Biochemist: The target is a thioesterase from Streptosporangium carneum: MSDTRRHVFLRAVRFADVDSQGHVNNVRFFDYLEDARLEMFHLDLHREGETPFSGLVVARHEIDYRRPLTFRADPVRVESWVTEIKPVKFTLGYEIRDDETTFVRARSVLVAYNVERATPRRLEQHELDYLGRFLIAA

The starting antibody Fv is: VH: EVKLQESGPGLVAPSQSLSITCTVSGFSLTSYGVNWVRQPPGKGLEWLGMIYSNGKIYYNSALKSRLSISKDNSKSQVFLKMNSLQTDDTARYYCARGLGKVGFEETDYWGQGTSVTVSS VL: DIELTQSPASLAVSLGQRATISCRASKSLFEFEGKLVFWYQQKPGQPPKLLIYLMKNRASGVPDRFWGSGSGTDFTLNIHPVEEEDAATYYCQHFYNLRYTFGAGTKLEIK

Backbone model:
């Protein structure tokens, strides 16, 4: 059972993700993380009628490949949480997993960005409030 | 099973108001918002507005002054009202629920639409 | 607000060939906003049906001969090979700041 402060995204494992050895290609896992961020920071907020985040840019990824993930009919969970919040950036932690196995652990540093000015911007209060819902301090 | 069904007047005189009801089943209006979209005969789709699950409402800016959207969560109904109808408001009016949560329900749902003719 | 310009307005394609339909946004879409592009198929007398969500992902039940791509201001829907049942009008759609916009549509006919 995942922590209630973790965002949970179910991601299909597609044939196109899998390499000739029958495992999800290591590079494909970044797509899983990106799809999870899109769900967390845009689609979930959009469905609620809340302003989505705009201008988030990834500054850094760190990823640990724990166990091979093979093709399967059941989706995997991408669980995401917030570990640190700064005035213009924040850090996400991730696990790609099912009930028994953690396949990937990762973290990302995201910078809030003013798209029109092409410069970093401060996180707004509603963004800070949203991030706080998932905050699990390390 | 997710379903949406529109119910409207069919024929409306110019300058009068249009009221359409969208009745939904298979999902909760506290979990999903509903869009209103119209299509004049032989023409493209025009987004009218959306009421979100949190109750916030957003309209097509060109039509905002004539539109009102509301809902009754307990009756599973969403309402569209449009004032000051003109003949170019003749269209098929749809209600629709967008894409579900990715990984679970990766499709949308539309009603069949209701035809509205604005004619003297 | 964002406007979407589709081209061509109509095209005729032989069975088994490729159809390419373009959608251009009136301003550049960055990062996540550039992924919020959707494609719909509408056959006469029917409501629209979602084909592609989030720029490149096929909706449930959509065959793999349909695919989307794009970035920035330019997005495409591709159909290859074209089949008889693909005769329809295709719409691109984007949502931005809690508001939706549709392109004007592209009618695909089979030669």
């Amino acid at each position: 059972m995942s922590d209630t402060r973790r965002h949970v995204f179910l991601r299909a494992v597609r044939f196109a993700d899998v390499d000739s050895q029958g495992h999800v290609n290591n590079v494909r896992f970044f797509d899983y993380l990106e799809d999870a961020r899109l769900e967390m920071f845009h689609l979930d907020l959009h469905r609620e009628g809340e302003t989505p985040f705009s201008g988030l840019v990834v500054a850094r990824h760190e990823i640990d490949y724990r166990r091979p993930l093979t093709f399967r009919a059941d989706p995997v969970r991408v669980e995401s949480w917030v570990t640190e919040i700064k005035p213009v950036k924040f850090t996400l932690g991730y696990e790609i997993r099912d009930d028994e196995t953690t396949f990937v652990r990762a973290r990302s540093v995201l910078v809030a960005y003013n798209v029109e000015r092409a410069t970093p911007r401060r996180l707004e209060q509603h963004e800070l409030d949203y991030l706080g819902r998932f905050l699990i301090a390390a | 099973e997710v379903k949406l069904q529109e119910s409207g007047p069919g024929l409306v005189a110019p300058s009068q108001s249009l009221s359409i009801t969208c009745t939904v089943s298979g999902f909760s209006l506290t979990s999903y918002g509903v869009n209103w979209v119209r299509q004049p005969p032989g023409k493209g789709l025009e987004w009218l507005g959306m009421i979100y699950s949190n109750g916030k409402i957003y309209y097509n800016s060109a039509l905002k002054s004539r539109l009102s959207i509301s809902k009754d969560n307990s009756k599973s109904q969403v309402f569209l009202k449009m004032n000051s109808l003109q003949t170019d408001d003749t269209a098929r009016y749809y209600c629709a629920r967008g894409l579900g949560k990715v990984g679970f329900e990766e499709t949308d749902y539309w009603g069949q639409g209701t035809s509205v003719t604005v004619s003297s | 607000d964002i406007e979407l310009t589709q081209s061509p307005a109509s095209l005729a394609v032989s069975l088994g060939q490729r159809a390419t339909i373009s959608c251009r946004a009136s301003k550049s879409l960055f990062e996540f906003e550039g992924k919020l592009v959707f494609w719909y198929q509408q056959k006469p007398g029917q409501p629209p049906k979602l084909l592609i969500y989030l720029m490149k992902n096929r909706a449930s039940g959509v065959p793999d001969r349909f695919w989307g791509s794009g970035s920035g201001t330019d997005f495409t829907l591709n159909i290859h090979p074209v089949e008889e049942e693909d005769a329809a009008t295709y719409y691109c759609q984007h949502f931005y700041n809690l508001r939706y916009t549709f392109g004007a549509g592209t009618k695909l006919e089979i030669k």

Whether a change helps or hurts binding is computed, as are the structures, and none of it has been checked by measurement.

Numbering sequentially along each chain, what does heavy G33A do?

Structural biologist: Heavy G33, in CDR-H1, only grazes target R47. With alanine, predicted binding is weaker. The new residue finds no steady contact, the pose shifts, and heavy S53 loses its hydrogen bond to the target R47 backbone. There may be little room for a methyl group here.

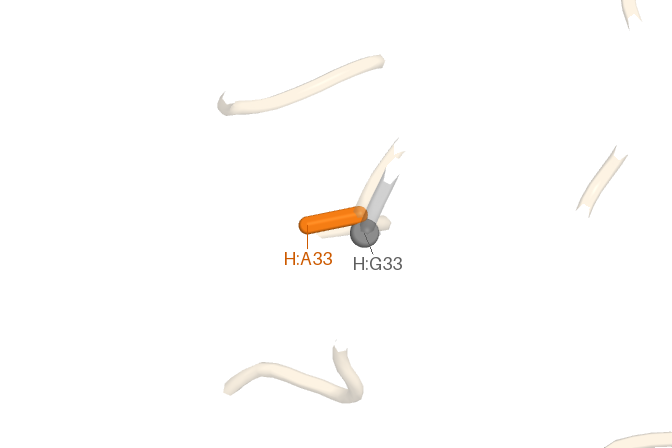
Heavy G33A, with no target residue near enough to draw; close-ups show old side chains in gray, new ones in orange and target residues in blue. Dashes in these pictures mark polar contacts in a single prediction; some don't hold up in repeat predictions, and the text doesn't count them.

Biochemist: What about heavy F104I + light L36D?

Structural biologist: Heavy F104 in CDR-H3 rests on target L10, and light L36 in CDR-L1 on target H42. The design ranks far lower than the parent, still the starting Fv. No reliable pose emerges, so contacts cannot explain it, though burying a carboxylate could be costly.

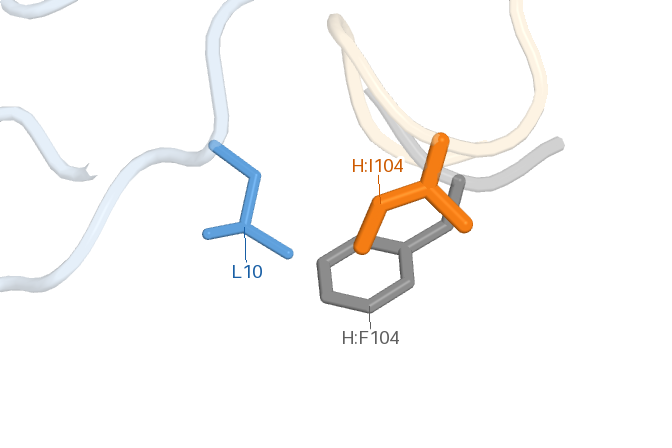
Heavy F104I with target L10.

Biochemist: And heavy K56L + light L36Y?

Structural biologist: Heavy K56 in CDR-H2 forms a salt bridge with target E50, while light L36 meets target H42. Predicted affinity is much lower, and the antibody again cannot be placed with confidence. Either the lost charge pair or the bulky tyrosine might be responsible.

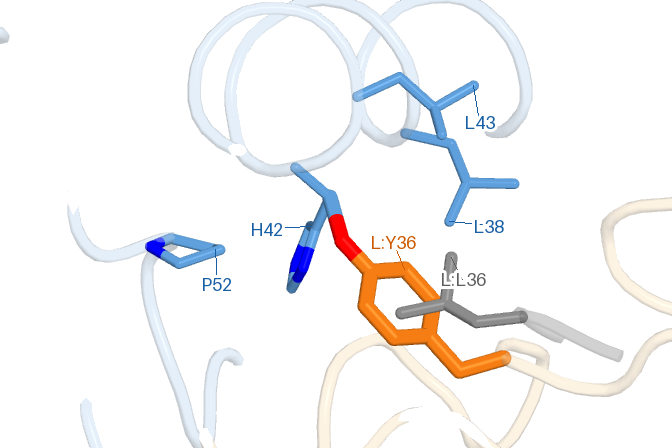
Light L36Y with target L38, H42, L43 and P52.

Biochemist: How does heavy K101L + heavy G103A fare?

Structural biologist: In CDR-H3, heavy K101 pairs with target D44 but lies near the like-charged R47, and heavy G103 brushes target L10. The predicted effect is strongly negative. The leucine meets target H46 and the alanine skims R47, while backbone hydrogen bonds from heavy N54 to target E48 and heavy G100 to target R47 disappear. Losing the salt bridge or glycine's flexibility may unsettle the loop.

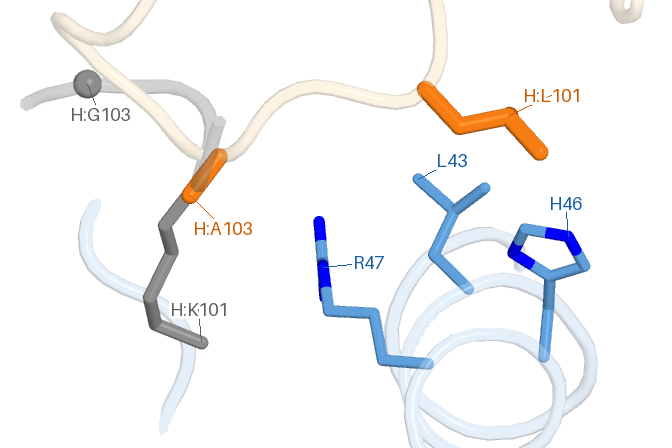
Heavy K101L + heavy G103A with target L43, H46 and R47.

Biochemist: What happens with light F32Y?

Structural biologist: This CDR-L1 phenylalanine lies against target R37, L38 and H42, all helical. The design ranks lower. Tyrosine keeps those contacts, adds target E34, L56 and L110, and hydrogen-bonds to R37, so local contacts do not explain the drop. Its hydroxyl may be costly to bury, and heavy N54 loses its backbone-to-backbone bond with target E48.

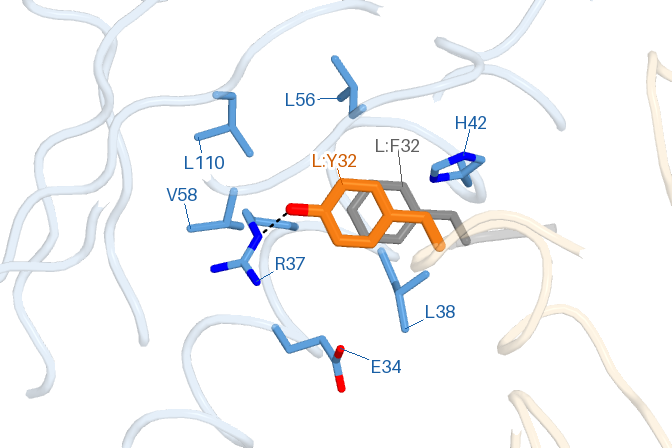
Light F32Y with target E34, R37, L38, H42, L56, V58 and L110.

Biochemist: And heavy F104Q + light L54R?

Structural biologist: Heavy F104 touches target L10, and light L54 in CDR-L2 covers target L38 and L43. Binding is predicted to be weaker. The glutamine hardly reaches L10, and the arginine keeps only L43. Polar side chains probably suit these target leucines poorly, though I cannot divide the blame.

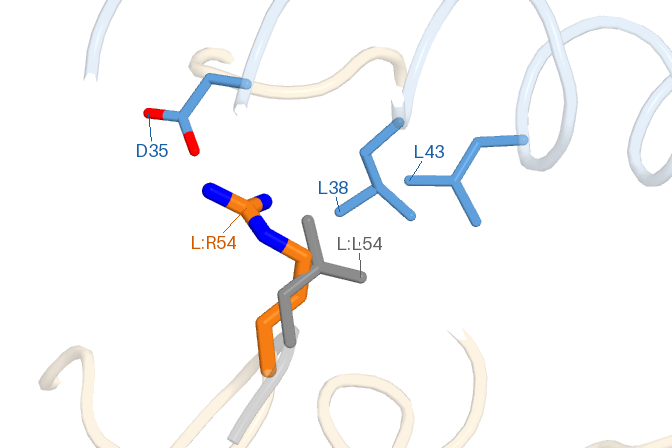
Light L54R with target D35, L38 and L43.

Biochemist: What comes of heavy S53K + heavy G103Y?

Structural biologist: Heavy S53 in CDR-H2 hydrogen-bonds to the target R47 backbone, and heavy G103 just reaches target L10. Predicted affinity is higher, and this becomes the parent. The lysine lies along target R47 and E48, forming a salt bridge with E48. The tyrosine takes over target F9 from heavy V102, and heavy L99 settles against target L43, H46 and R47. Both charge pairing and aromatic packing could contribute.

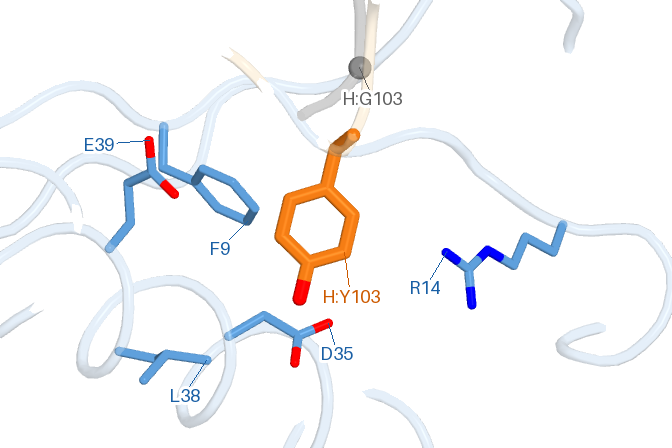
Heavy G103Y with target F9, R14, D35, L38 and E39.

Biochemist: On that parent, what about light K35R + light N57Y?

Structural biologist: Light K35 in CDR-L1 pairs with target E34 and touches L38, while light N57 in CDR-L2 hydrogen-bonds to target R14. The predicted effect is positive, so both changes carry forward. Arginine bridges target E34 and D35 and still touches L38. Tyrosine hydrogen-bonds to target R11 and D35 and leans on R14 and D35. The broad guanidinium and the ring's longer reach plausibly fit this charged patch better, but neither is tested alone.

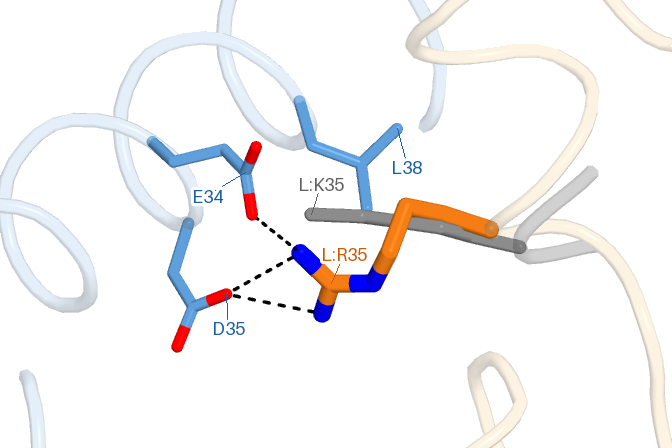
Light K35R with target E34, D35 and L38.

Biochemist: What does heavy L99E do?

Structural biologist: In the parent, this CDR-H3 leucine sits against target L43 and H46. Predicted binding is much weaker. Glutamate leaves both for target R47 without forming a salt bridge, and heavy N54 loses hydrogen bonds to target G49 and E50. A charge seems a poor substitute for nonpolar packing here.

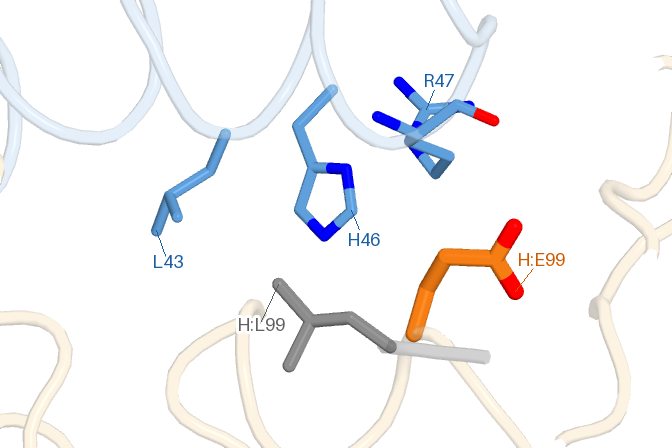
Heavy L99E with target L43, H46 and R47.

Biochemist: And light F32L?

Structural biologist: Light F32 now contacts target R37, L38 and L56. The design ranks higher and becomes the parent. Leucine nestles against target E34, R37, L38 and H42. Elsewhere, light E31 gains target V57, light Y96 gains target P52, and heavy F104 gains target P75. Given tyrosine's result, a smaller hydrophobic side chain may let the loops seat better.

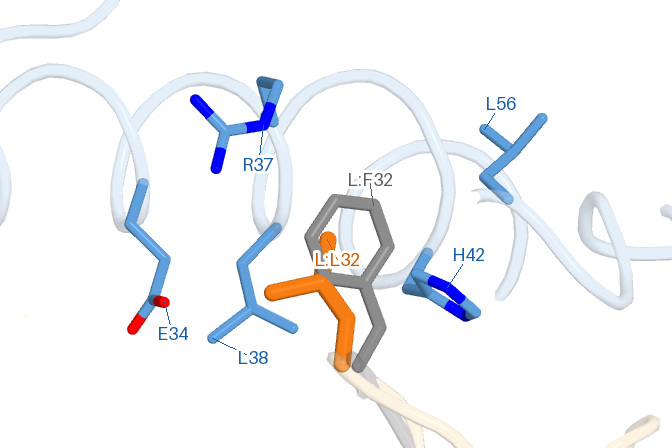
Light F32L with target E34, R37, L38, H42 and L56.

Biochemist: How about heavy K56Y + light F95N?

Structural biologist: Heavy K56 pairs with target E50, and light F95 in CDR-L3 presses on target L43 and H46. Predicted affinity is lower. The tyrosine only grazes target G49, and the asparagine scarcely meets H46. Giving up the salt bridge, the hydrophobic contact or both probably explains it.

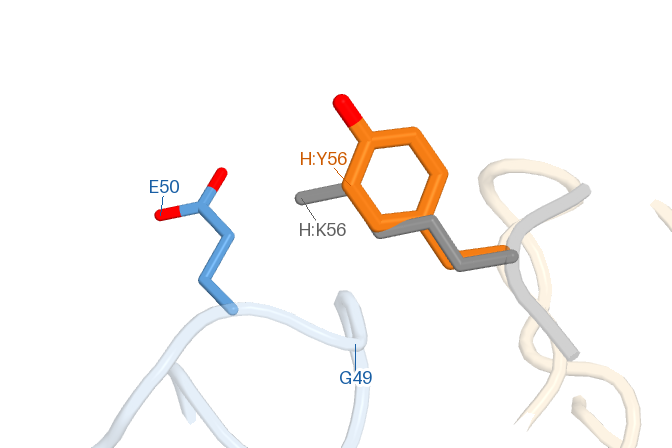
Heavy K56Y with target G49 and E50.

Biochemist: What follows from heavy Y103L + light L32S?

Structural biologist: Heavy Y103 contacts target F9 and hydrogen-bonds to D35, while light L32 spans target E34, R37, L38 and H42. This design ranks far lower. The new leucine keeps F9 but loses D35, and the serine offers just a hydrogen bond to H42. Serine may be too small and polar for that site, although the missing tyrosine could matter too.

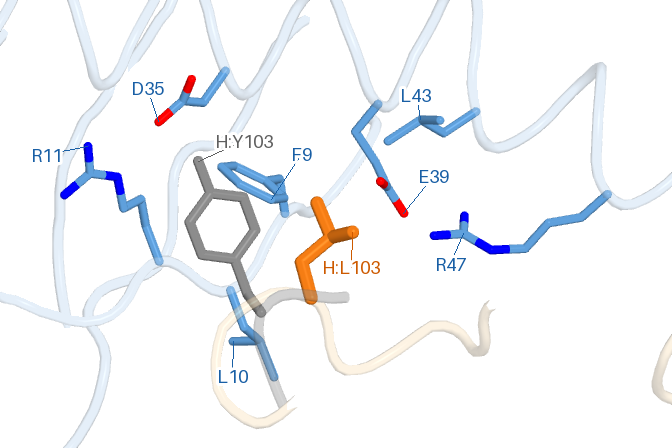
Heavy Y103L with nearby target residues, including F9 and D35.

Biochemist: And light R35S + light Y57L?

Structural biologist: Light R35 bridges target E34 and D35, and light Y57 engages target R11, R14 and D35. The predicted effect is large and negative. Serine merely brushes target L38, leucine hardly reaches R14 and D35, and the pose shifts, with heavy Y103 leaving target F9. Together, the parent's residues appear to anchor this side of the interface.

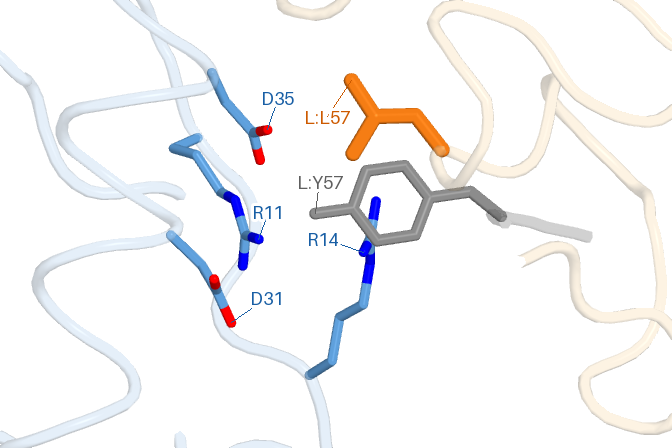
Light Y57L with target R11, R14, D31 and D35.

Biochemist: What does heavy F104Y do?

Structural biologist: Heavy F104 lies against target L10 and P75. Predicted affinity is about unchanged, and the parent stays. Tyrosine makes the same contacts, suggesting that the ring does the work and the hydroxyl adds little.

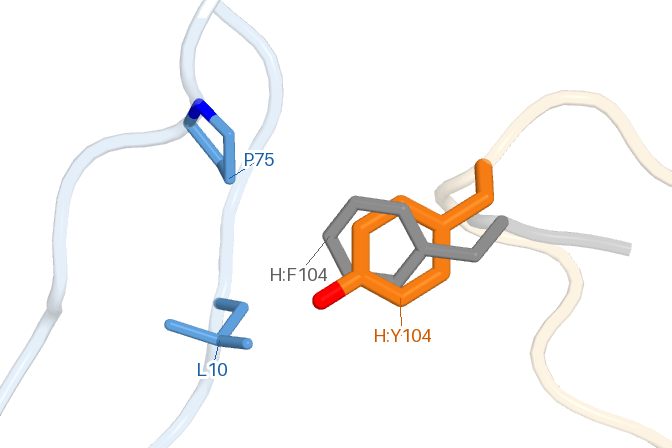
Heavy F104Y with target L10 and P75.

Biochemist: How does heavy K101S + light F95D compare?

Structural biologist: Heavy K101 by now only skims target R47, whereas light F95 covers target L43 and H46. Predicted binding is weaker. Serine likewise skims R47, aspartate barely reaches H46, and heavy L99 loses target L43 and H46. I suspect the missing ring, though both replacements of light F95 come paired with another change.

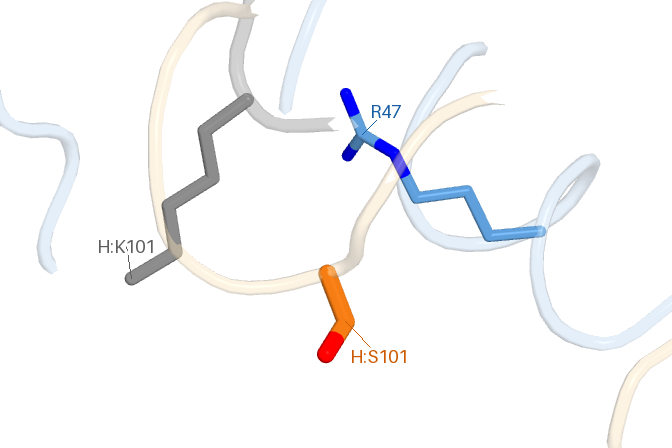
Heavy K101S with target R47.

Biochemist: Which design ranks highest overall?

Structural biologist: The one carrying heavy S53K + heavy G103Y + light F32L + light K35R + light N57Y. It ranks far higher than the start, and its interface is predicted with confidence: VH: EVKLQESGPGLVAPSQSLSITCTVSGFSLTSYGVNWVRQPPGKGLEWLGMIYKNGKIYYNSALKSRLSISKDNSKSQVFLKMNSLQTDDTARYYCARGLGKVYFEETDYWGQGTSVTVSS VL: DIELTQSPASLAVSLGQRATISCRASKSLFELEGRLVFWYQQKPGQPPKLLIYLMKYRASGVPDRFWGSGSGTDFTLNIHPVEEEDAATYYCQHFYNLRYTFGAGTKLEIK

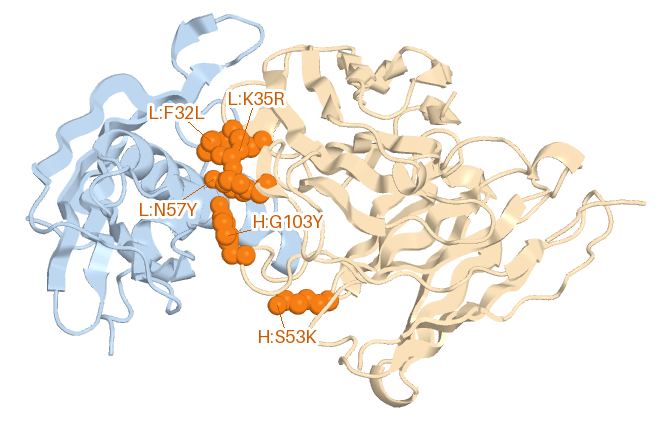
The final complex, with the target pale blue, the antibody pale orange and side chains that differ from the start as orange spheres.

Biochemist: So what does this target want from a binder?

Structural biologist: The predictions favor hydrophobic side chains over the target's helical L38, H42, L43 and H46, supplied by heavy L99 and light L32, L36, L54 and F95. Single changes give the clearest evidence: leucine is preferred to the aromatics tried at light 32, and to glutamate at heavy 99.

Around that core, they favor positive charges facing the target's acids: light R35 at target E34 and D35, heavy K53 at target E48, and heavy K56 at target E50. Tyrosines at heavy 103 and light 57 combine packing with hydrogen bonds to target D35. The support for all these comes from paired changes. At heavy 104, either phenylalanine or tyrosine suits target L10 and P75.

The predictions argue against putting charged or small polar residues on the hydrophobic core, giving up the surrounding salt bridges, or enlarging heavy G33. Light L36 is best left alone, since both designs that alter it lack a reliable pose. Extra contacts alone do not ensure stronger predicted binding, as light F32Y shows.